# Nanobody swaps at the surface of a SpoVG family protein

The target is a SpoVG family protein from Ignavibacteriota, or possibly one domain of it. The site spans an N-terminal strand, the loop after it, neighbouring residues and part of a C-terminal helix.

Target sequence: MTIERMFPINNENSKVKAFFDIKTQEGIIIKGFKIIEGANGLFASVPSTKAKDDKYYDDVVFPTKEMKDKLNEMALEAYNKNHSEK

Starting nanobody: QVQLQESGGGLVQAGGSLRLSCAASGHTSSIDAMGWFRQAPGKEREFVGAIILDLGVTSYADSVKDRFTISRDNAKNTVYLEMNNLKPEDTAVYYCAAIARSGGVLNLRTDMDYWGQGTQVTVSS

In silico complex, binder last:
Amino acid sequence: MTIERMFPINNENSKVKAFFDIKTQEGIIIKGFKIIEGANGLFASVPSTKAKDDKYYDDVVFPTKEMKDKLNEMALEAYNKNHSEK
Amino acid sequence: QVQLQESGGGLVQAGGSLRLSCAASGHTSSIDAMGWFRQAPGKEREFVGAIILDLGVTSYADSVKDRFTISRDNAKNTVYLEMNNLKPEDTAVYYCAAIARSGGVLNLRTDMDYWGQGTQVTVSS
């Protein structure tokens, strides 16, 4: 699983810091991942859809903490490397 | 290869509005993002805003946020810059630009591969 493309968003007033796509080992490209600034730092957010109840439901699920942590590490490594190279 | 053509520039009074268009041609399926930059005489070219075409996500420079809006018509390979509440300091040549790279980290402010010829916007006081 790799980062296919990433768009950093330089908006100080937004919690969304980047959008990215992943490419799975099988070659499937999944779009709509975000890097979000949360209370405890940056994290990767999966693609989600706003339902009629105004709640967001994940369209892609990483079922274990280990898988979510790997996604976060991969995404933040790509984001921080390009952000620090200003 | 991609070609970009801006239109819609002109002279406008302060407080007025203008809508710029940028039409893309050539290998348009390779375009990931399009954006607008501007350059006033004697100044460096600066980022105005951009749109990620397939996602519809926009990003703006702080100086134009809330006054300028970028939209797209993907069927026409065209993006628009709607400029409202124009100020004399918005006077510049406005350039359309595009990112047409496959993959990687794509900075909307610095990684434009293709550029238009520019269209003059003049805001009189």

All structures and binding outcomes here are computed predictions, with no measurement behind them. Numbering is sequential along each chain, not by an antibody scheme. Every swap is in the binder, and the target's residues are labelled as such. The working design is the best so far, initially the starting nanobody.

## Trial 1: I52N and D54Y

In CDR2, I52 rests against target F7, and D54 forms salt bridges with target R5 and K31. When both swaps are introduced, predicted binding declines sharply. No reliable pose emerges, perhaps because hydrophobic contact and a complementary charge disappear together.

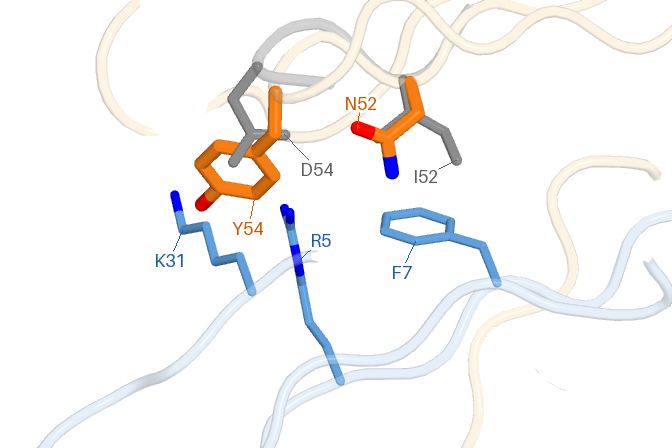
I52N and D54Y laid onto the earlier pose near target R5, F7 and K31, with old side chains gray, new ones orange and target residues blue. Only one of the repeated predictions is pictured each time, with dashes for its possible hydrogen bonds; the text counts only contacts that most of the models share.

## Trial 2: I52A and G104P

I52 contacts target F7, while G104 in CDR3 makes backbone hydrogen bonds with target E4 and M6. Compared with the working design, this binder shows a large loss of predicted affinity. Its placement is uncertain. Alanine offers less surface and proline lacks an amide hydrogen, so either could be responsible.

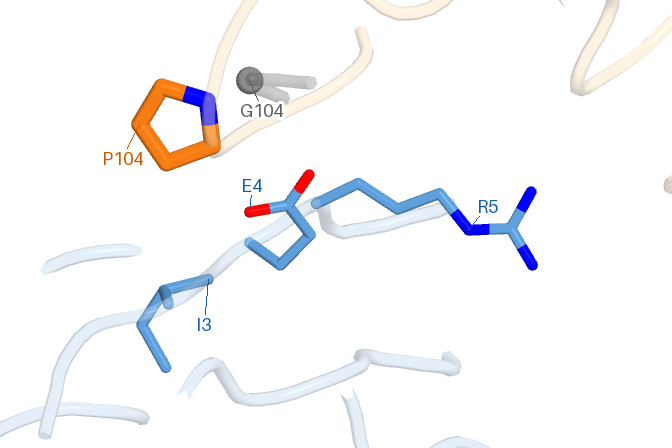
G104P beside target I3, E4 and R5.

## Trial 3: L55V and L108F

L55 in CDR2 lies against target F19, and L108 in CDR3 against target F7. After the swaps, predicted affinity is lower. The complex cannot be modelled with confidence, but as both replacements are hydrophobic, shape may be the problem.

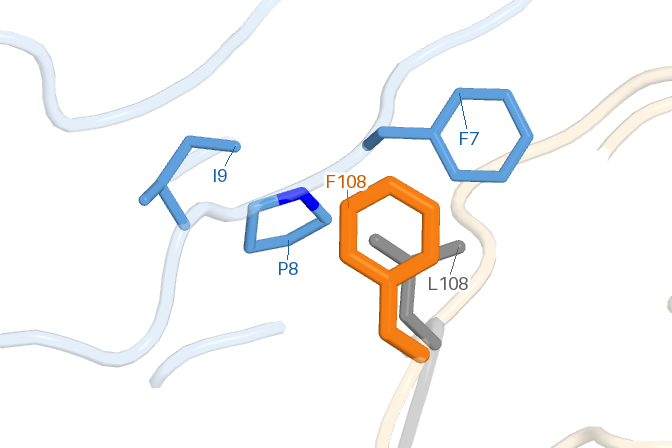
L108F near target F7, P8 and I9.

## Trial 4: D54E and V57D

D54 pairs with target R5 and K31, and V57 in CDR2 contacts target F19. With these swaps, predicted binding falls steeply. No dependable pose results. Glutamate preserves the charge at 54, making the new carboxylate beside an aromatic ring the likelier cause.

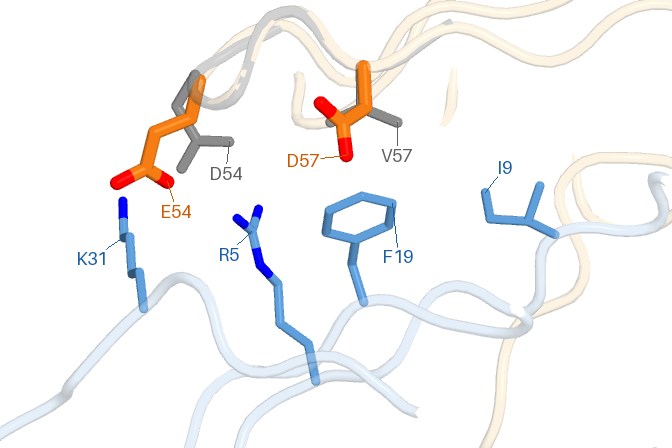
D54E and V57D laid onto the earlier pose, with target R5, I9, F19 and K31.

## Trial 5: G104D and L106Y

G104 bonds to the backbone of target E4 and M6; L106 in CDR3 bonds to that of target M6 and contacts target F7. Relative to the working design, the variant loses predicted affinity. Y106 keeps the leucine's contacts, but D104 loses the bond to target E4, which may explain the decline.

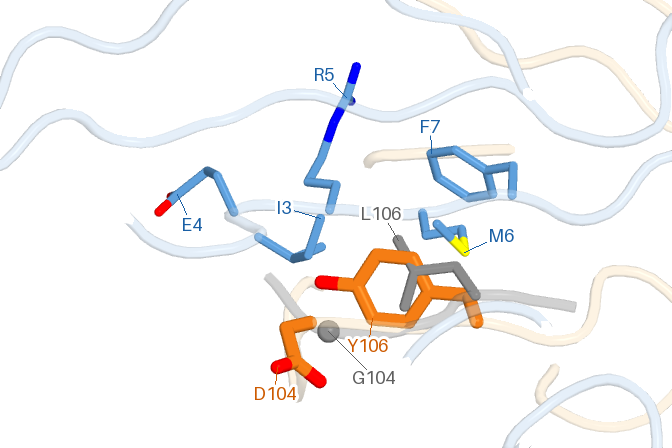
G104D and L106Y along target I3 to F7.

## Trial 6: G103K and L106I

G103 in CDR3 only grazes target E4 and R5, while L106 engages target M6 and F7. After the swaps, predicted affinity is higher, and both carry forward.

K103 lies against target E4, and I106 adds contact with target R5 while retaining the leucine's interactions. Fuller coverage of the strand apparently outweighs the like charge of target K23 near K103, and the loss of packing between binder R109 and target N10.

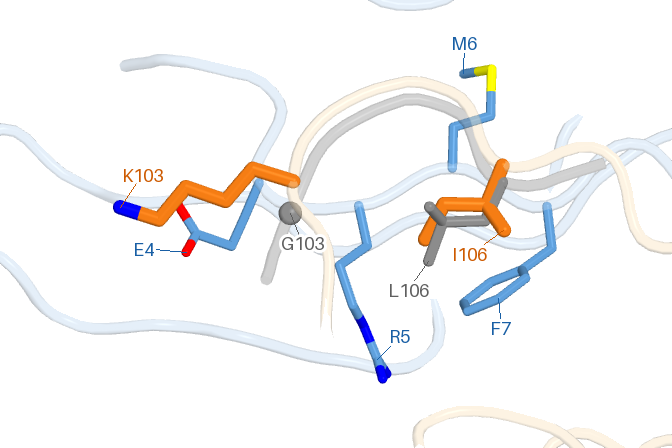
G103K and L106I along target E4 to F7.

## Trial 7: S59T and S102N

S59 in CDR2 brushes target I9, N10 and N11, and S102 in CDR3 brushes target R5. When the swaps enter the working design, predicted binding improves, and both are kept. T59 only skims target I9, and N102 target E4 and R5. Binder D32 gains contact with target F7, but the contacts do not clearly explain the improvement.

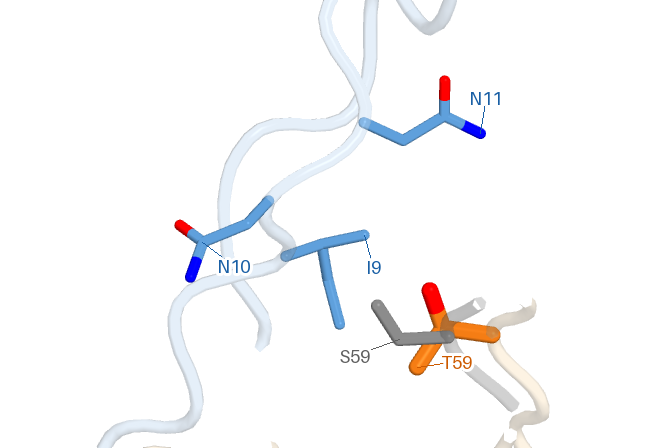
S59T near target I9, N10 and N11.

## Trial 8: D32S and D54E

D32 in CDR1 contacts target F7 and forms a salt bridge with target R5; D54 pairs with target R5 and K31. Compared with the working design, this binder gains predicted affinity, so it takes over.

S32 gives up the salt bridge but stays against target F7. E54 retains both ion pairs, and binder N102 now hydrogen-bonds to target R5. One acid plus a neutral partner may suffice for this arginine. The result also points to V57D as the liability in trial 4.

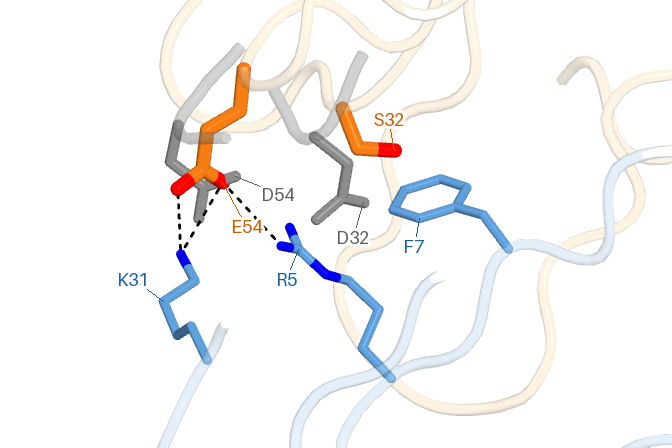
D32S and D54E with target R5, F7 and K31.

## Trial 9: T59S and V105G

T59 now hydrogen-bonds to target N11, and V105 in CDR3 nestles against target M6, P8 and N82. After the swaps, predicted affinity is much lower. S59 keeps the hydrogen bond, whereas G105 scarcely reaches target M6 and N82. The lost valine packing is the probable cause.

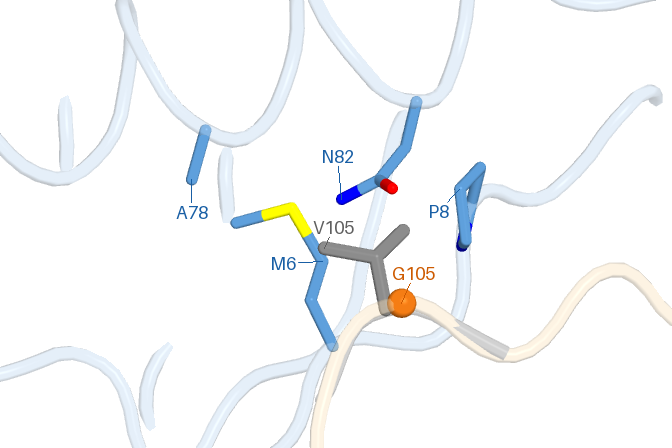
V105G facing target M6, P8, A78 and N82.

## Trial 10: V57F and N102L

V57 contacts target F19, and N102 hydrogen-bonds to target R5. When both are replaced, predicted binding declines sharply.

F57 adds contact with target I9, and binder R109 gains a bond to target N10, but L102 loses its hydrogen bond. Binder T58 and T59 also release target N11, and framework K65 loses its salt bridge with target E12. The larger ring may displace this edge of the interface.

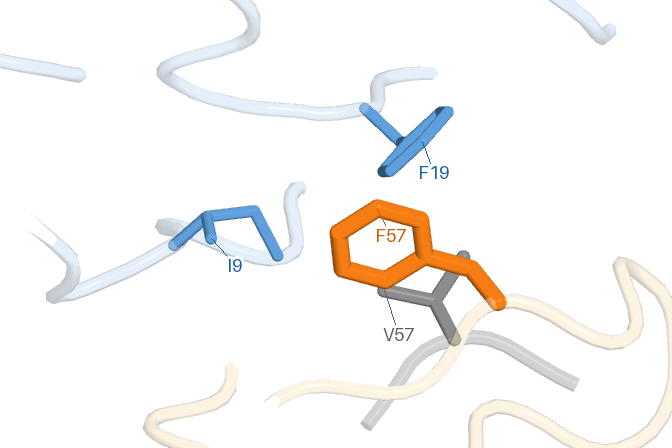
V57F beside target I9 and F19.

## Trial 11: N102S and I106F

N102 bonds to target R5, while I106 lies against target R5 and F7 and bonds to the backbone of target M6. Against the working design, the variant shows a loss of predicted affinity. F106 preserves these contacts but S102 drops the hydrogen bond, suggesting serine is too short here.

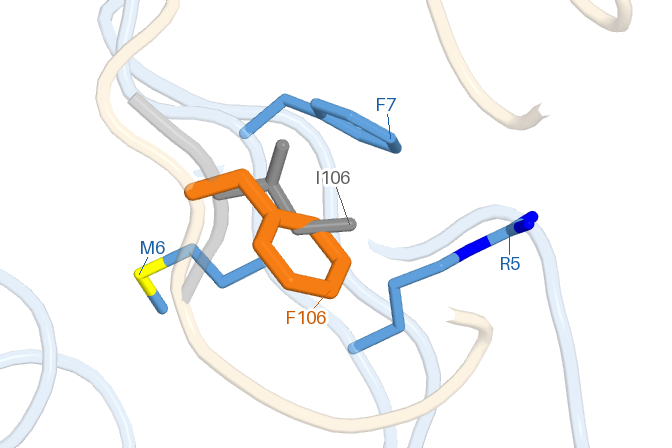
I106F with target R5, M6 and F7.

## Trial 12: N102I and R109L

N102 bonds to target R5, and R109 in CDR3 lightly touches target N10. After the swaps, predicted affinity is far lower. L109 makes fuller contact with target N10, but the nonpolar I102 cannot supply the hydrogen bond. That loss may contribute, as may removing the charge at 109.

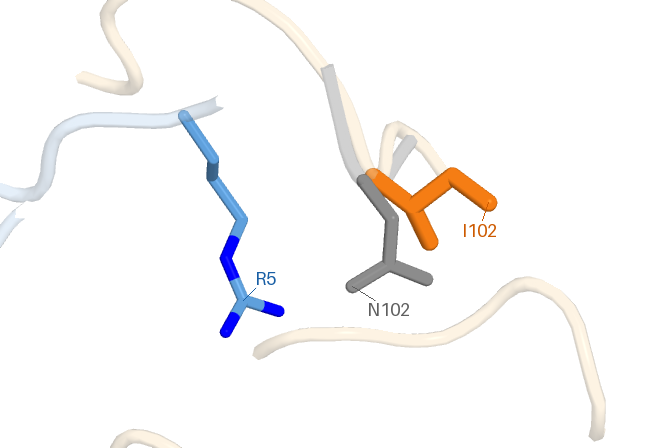
N102I beside target R5.

## Trial 13: G104P and I106V

G104 pairs with the backbone of target E4 and M6, and I106 engages target R5, M6 and F7. With the swaps in place, predicted binding drops steeply.

V106 keeps its contacts, but P104 loses the bond to target E4. Binder K103 also leaves that residue, and binder E54 loses its salt bridge with target R5, which instead bonds to binder S32 and the K103 backbone. Proline plausibly distorts the loop.

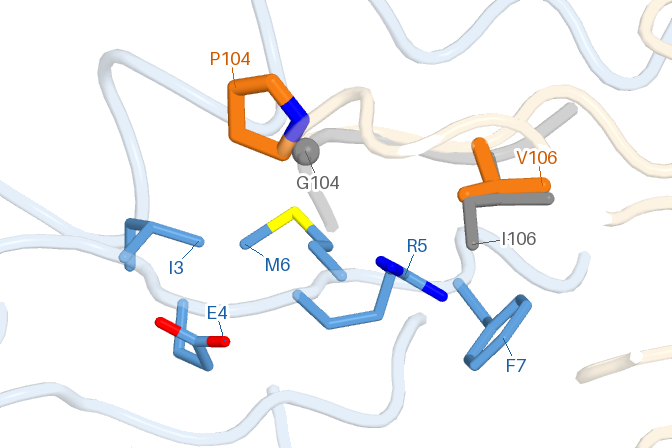
G104P and I106V along target I3 to F7.

## Trial 14: L55A and G104D

L55 contacts target F19, and G104 bonds to target E4 and M6. Compared with the working design, this binder suffers a large loss of predicted affinity. Its pose is unresolved. Reduced hydrophobic cover may compound the backbone defect seen with D104 in trial 5.

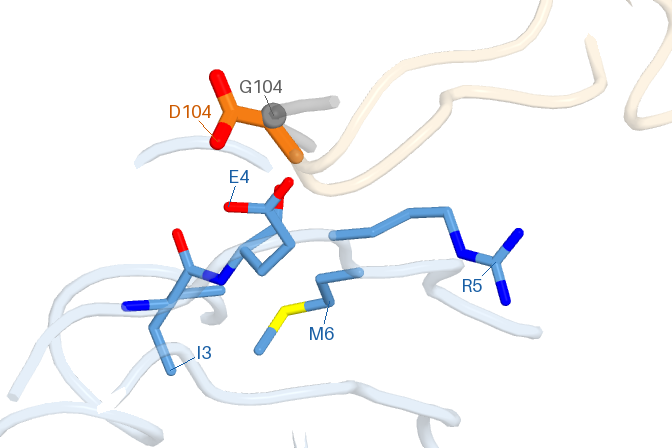
G104D laid onto the earlier pose, along target I3 to M6.

## Trial 15: G104E and V105F

G104 pairs with the target strand, and V105 contacts target M6, P8 and N82. After the swaps, predicted affinity is much lower. F105 trades target P8 for A78. Binder E104 and K103 both disengage from target E4, and binder N102 loses its bond to target R5. Added bulk probably unseats CDR3.

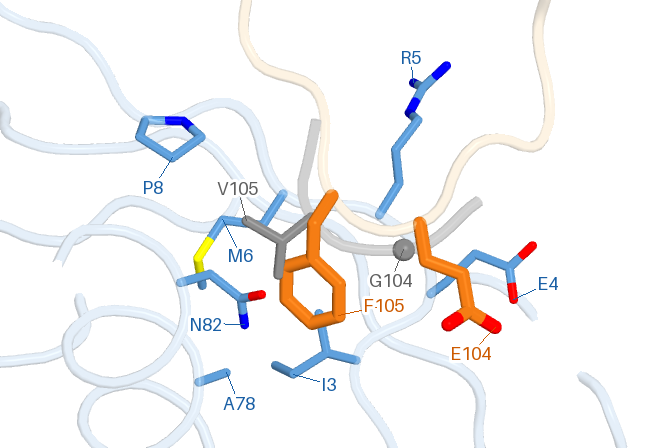
G104E and V105F with target E4, M6, P8, A78 and N82.

## Trial 16: S32F and E54Q

S32 touches target F7, and E54 pairs with target R5 and K31. When the swaps are introduced, predicted binding declines sharply. No trustworthy pose is found. Glutamine cannot form the salt bridges, and phenylalanine may crowd target F7.

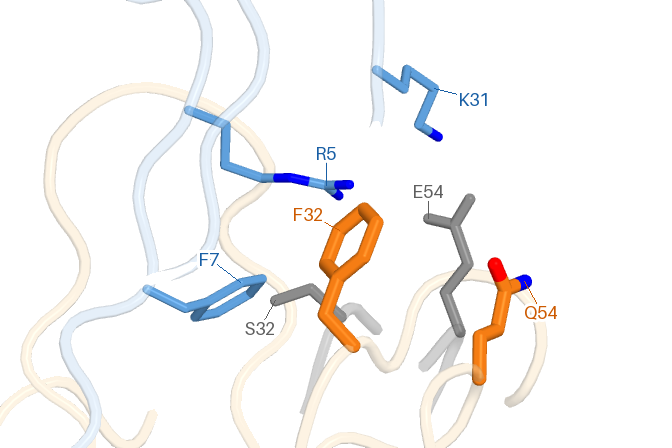
S32F and E54Q near target R5, F7 and K31.

## Trial 17: V105I and I106V

V105 contacts target M6, P8 and N82, while I106 lies against target R5 and F7. Relative to the working design, the variant loses predicted affinity. I105 trades target M6 for A78, and V106 no longer rests on target R5. The fit here appears sensitive even to conservative changes.

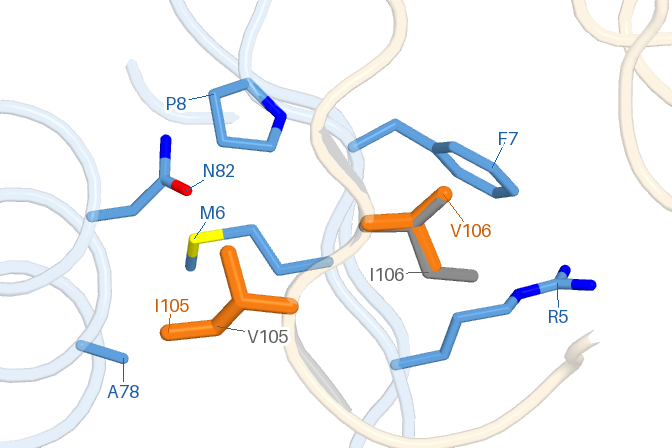
V105I and I106V with target R5 to P8, A78 and N82.

## Trial 18: V57R and G104D

V57 contacts target F19, and G104 bonds to target E4 and M6. After the swaps, predicted affinity is far lower. The binder cannot be placed reliably. A charge at the hydrophobic patch and disturbed backbone pairing are both plausible causes.

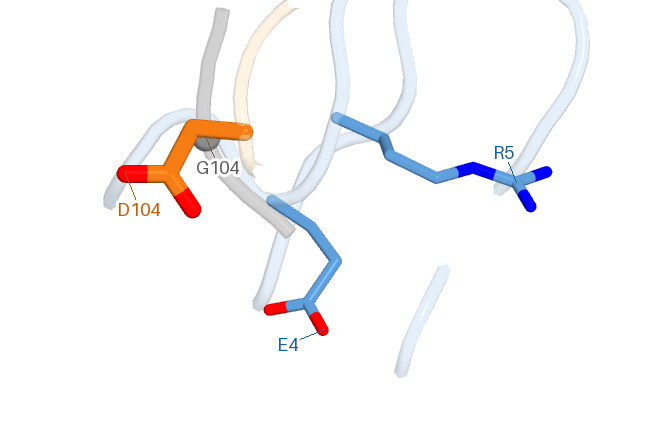
G104D beside target E4 and R5.

## The final design

The overall best is the design from trial 8, carrying D32S, D54E, S59T, S102N, G103K and L106I. It is predicted to bind far better than the starting nanobody, with a confidently modelled interface.

Final sequence: QVQLQESGGGLVQAGGSLRLSCAASGHTSSISAMGWFRQAPGKEREFVGAIILELGVTTYADSVKDRFTISRDNAKNTVYLEMNNLKPEDTAVYYCAAIARNKGVINLRTDMDYWGQGTQVTVSS

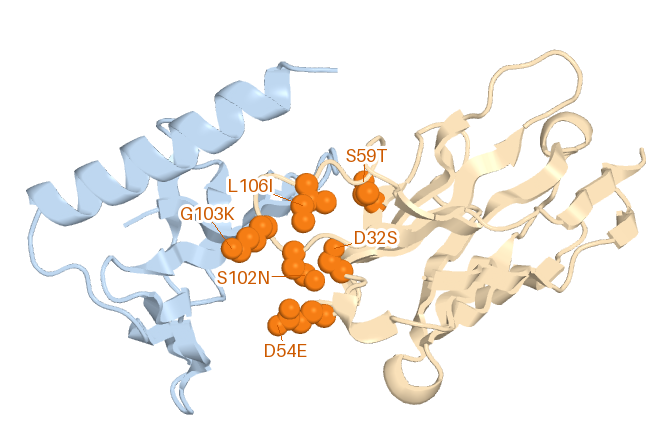
The final complex, with the target pale blue, the binder pale orange and side chains that differ from the start as orange spheres.

## What this target wants from a binder

Because swaps come in pairs, preferences at single positions are inferences. The predictions favor a CDR3 that pairs with the target's N-terminal strand. Glycine at 104 bonds to the backbone of target E4 and M6, valine at 105 fits against target M6, P8 and N82, and isoleucine at 106 covers target R5 and F7. Lysine at 103 adds contact with target E4.

They also favor aliphatic side chains around the target's aromatic rings: I52 and L108 at target F7, alongside a small S32, and L55 and V57 at target F19. Target R5 and K31 suit an acid at 54, with asparagine at 102 as a further partner for the arginine. At the edge, binder T58 and T59 bond to target N11, and binder K65 pairs with target E12.

The predictions argue against replacing G104 with proline or an acid, resizing V105, neutralizing position 54, placing charge or bulk at 57, and giving up the hydrogen bond at 102.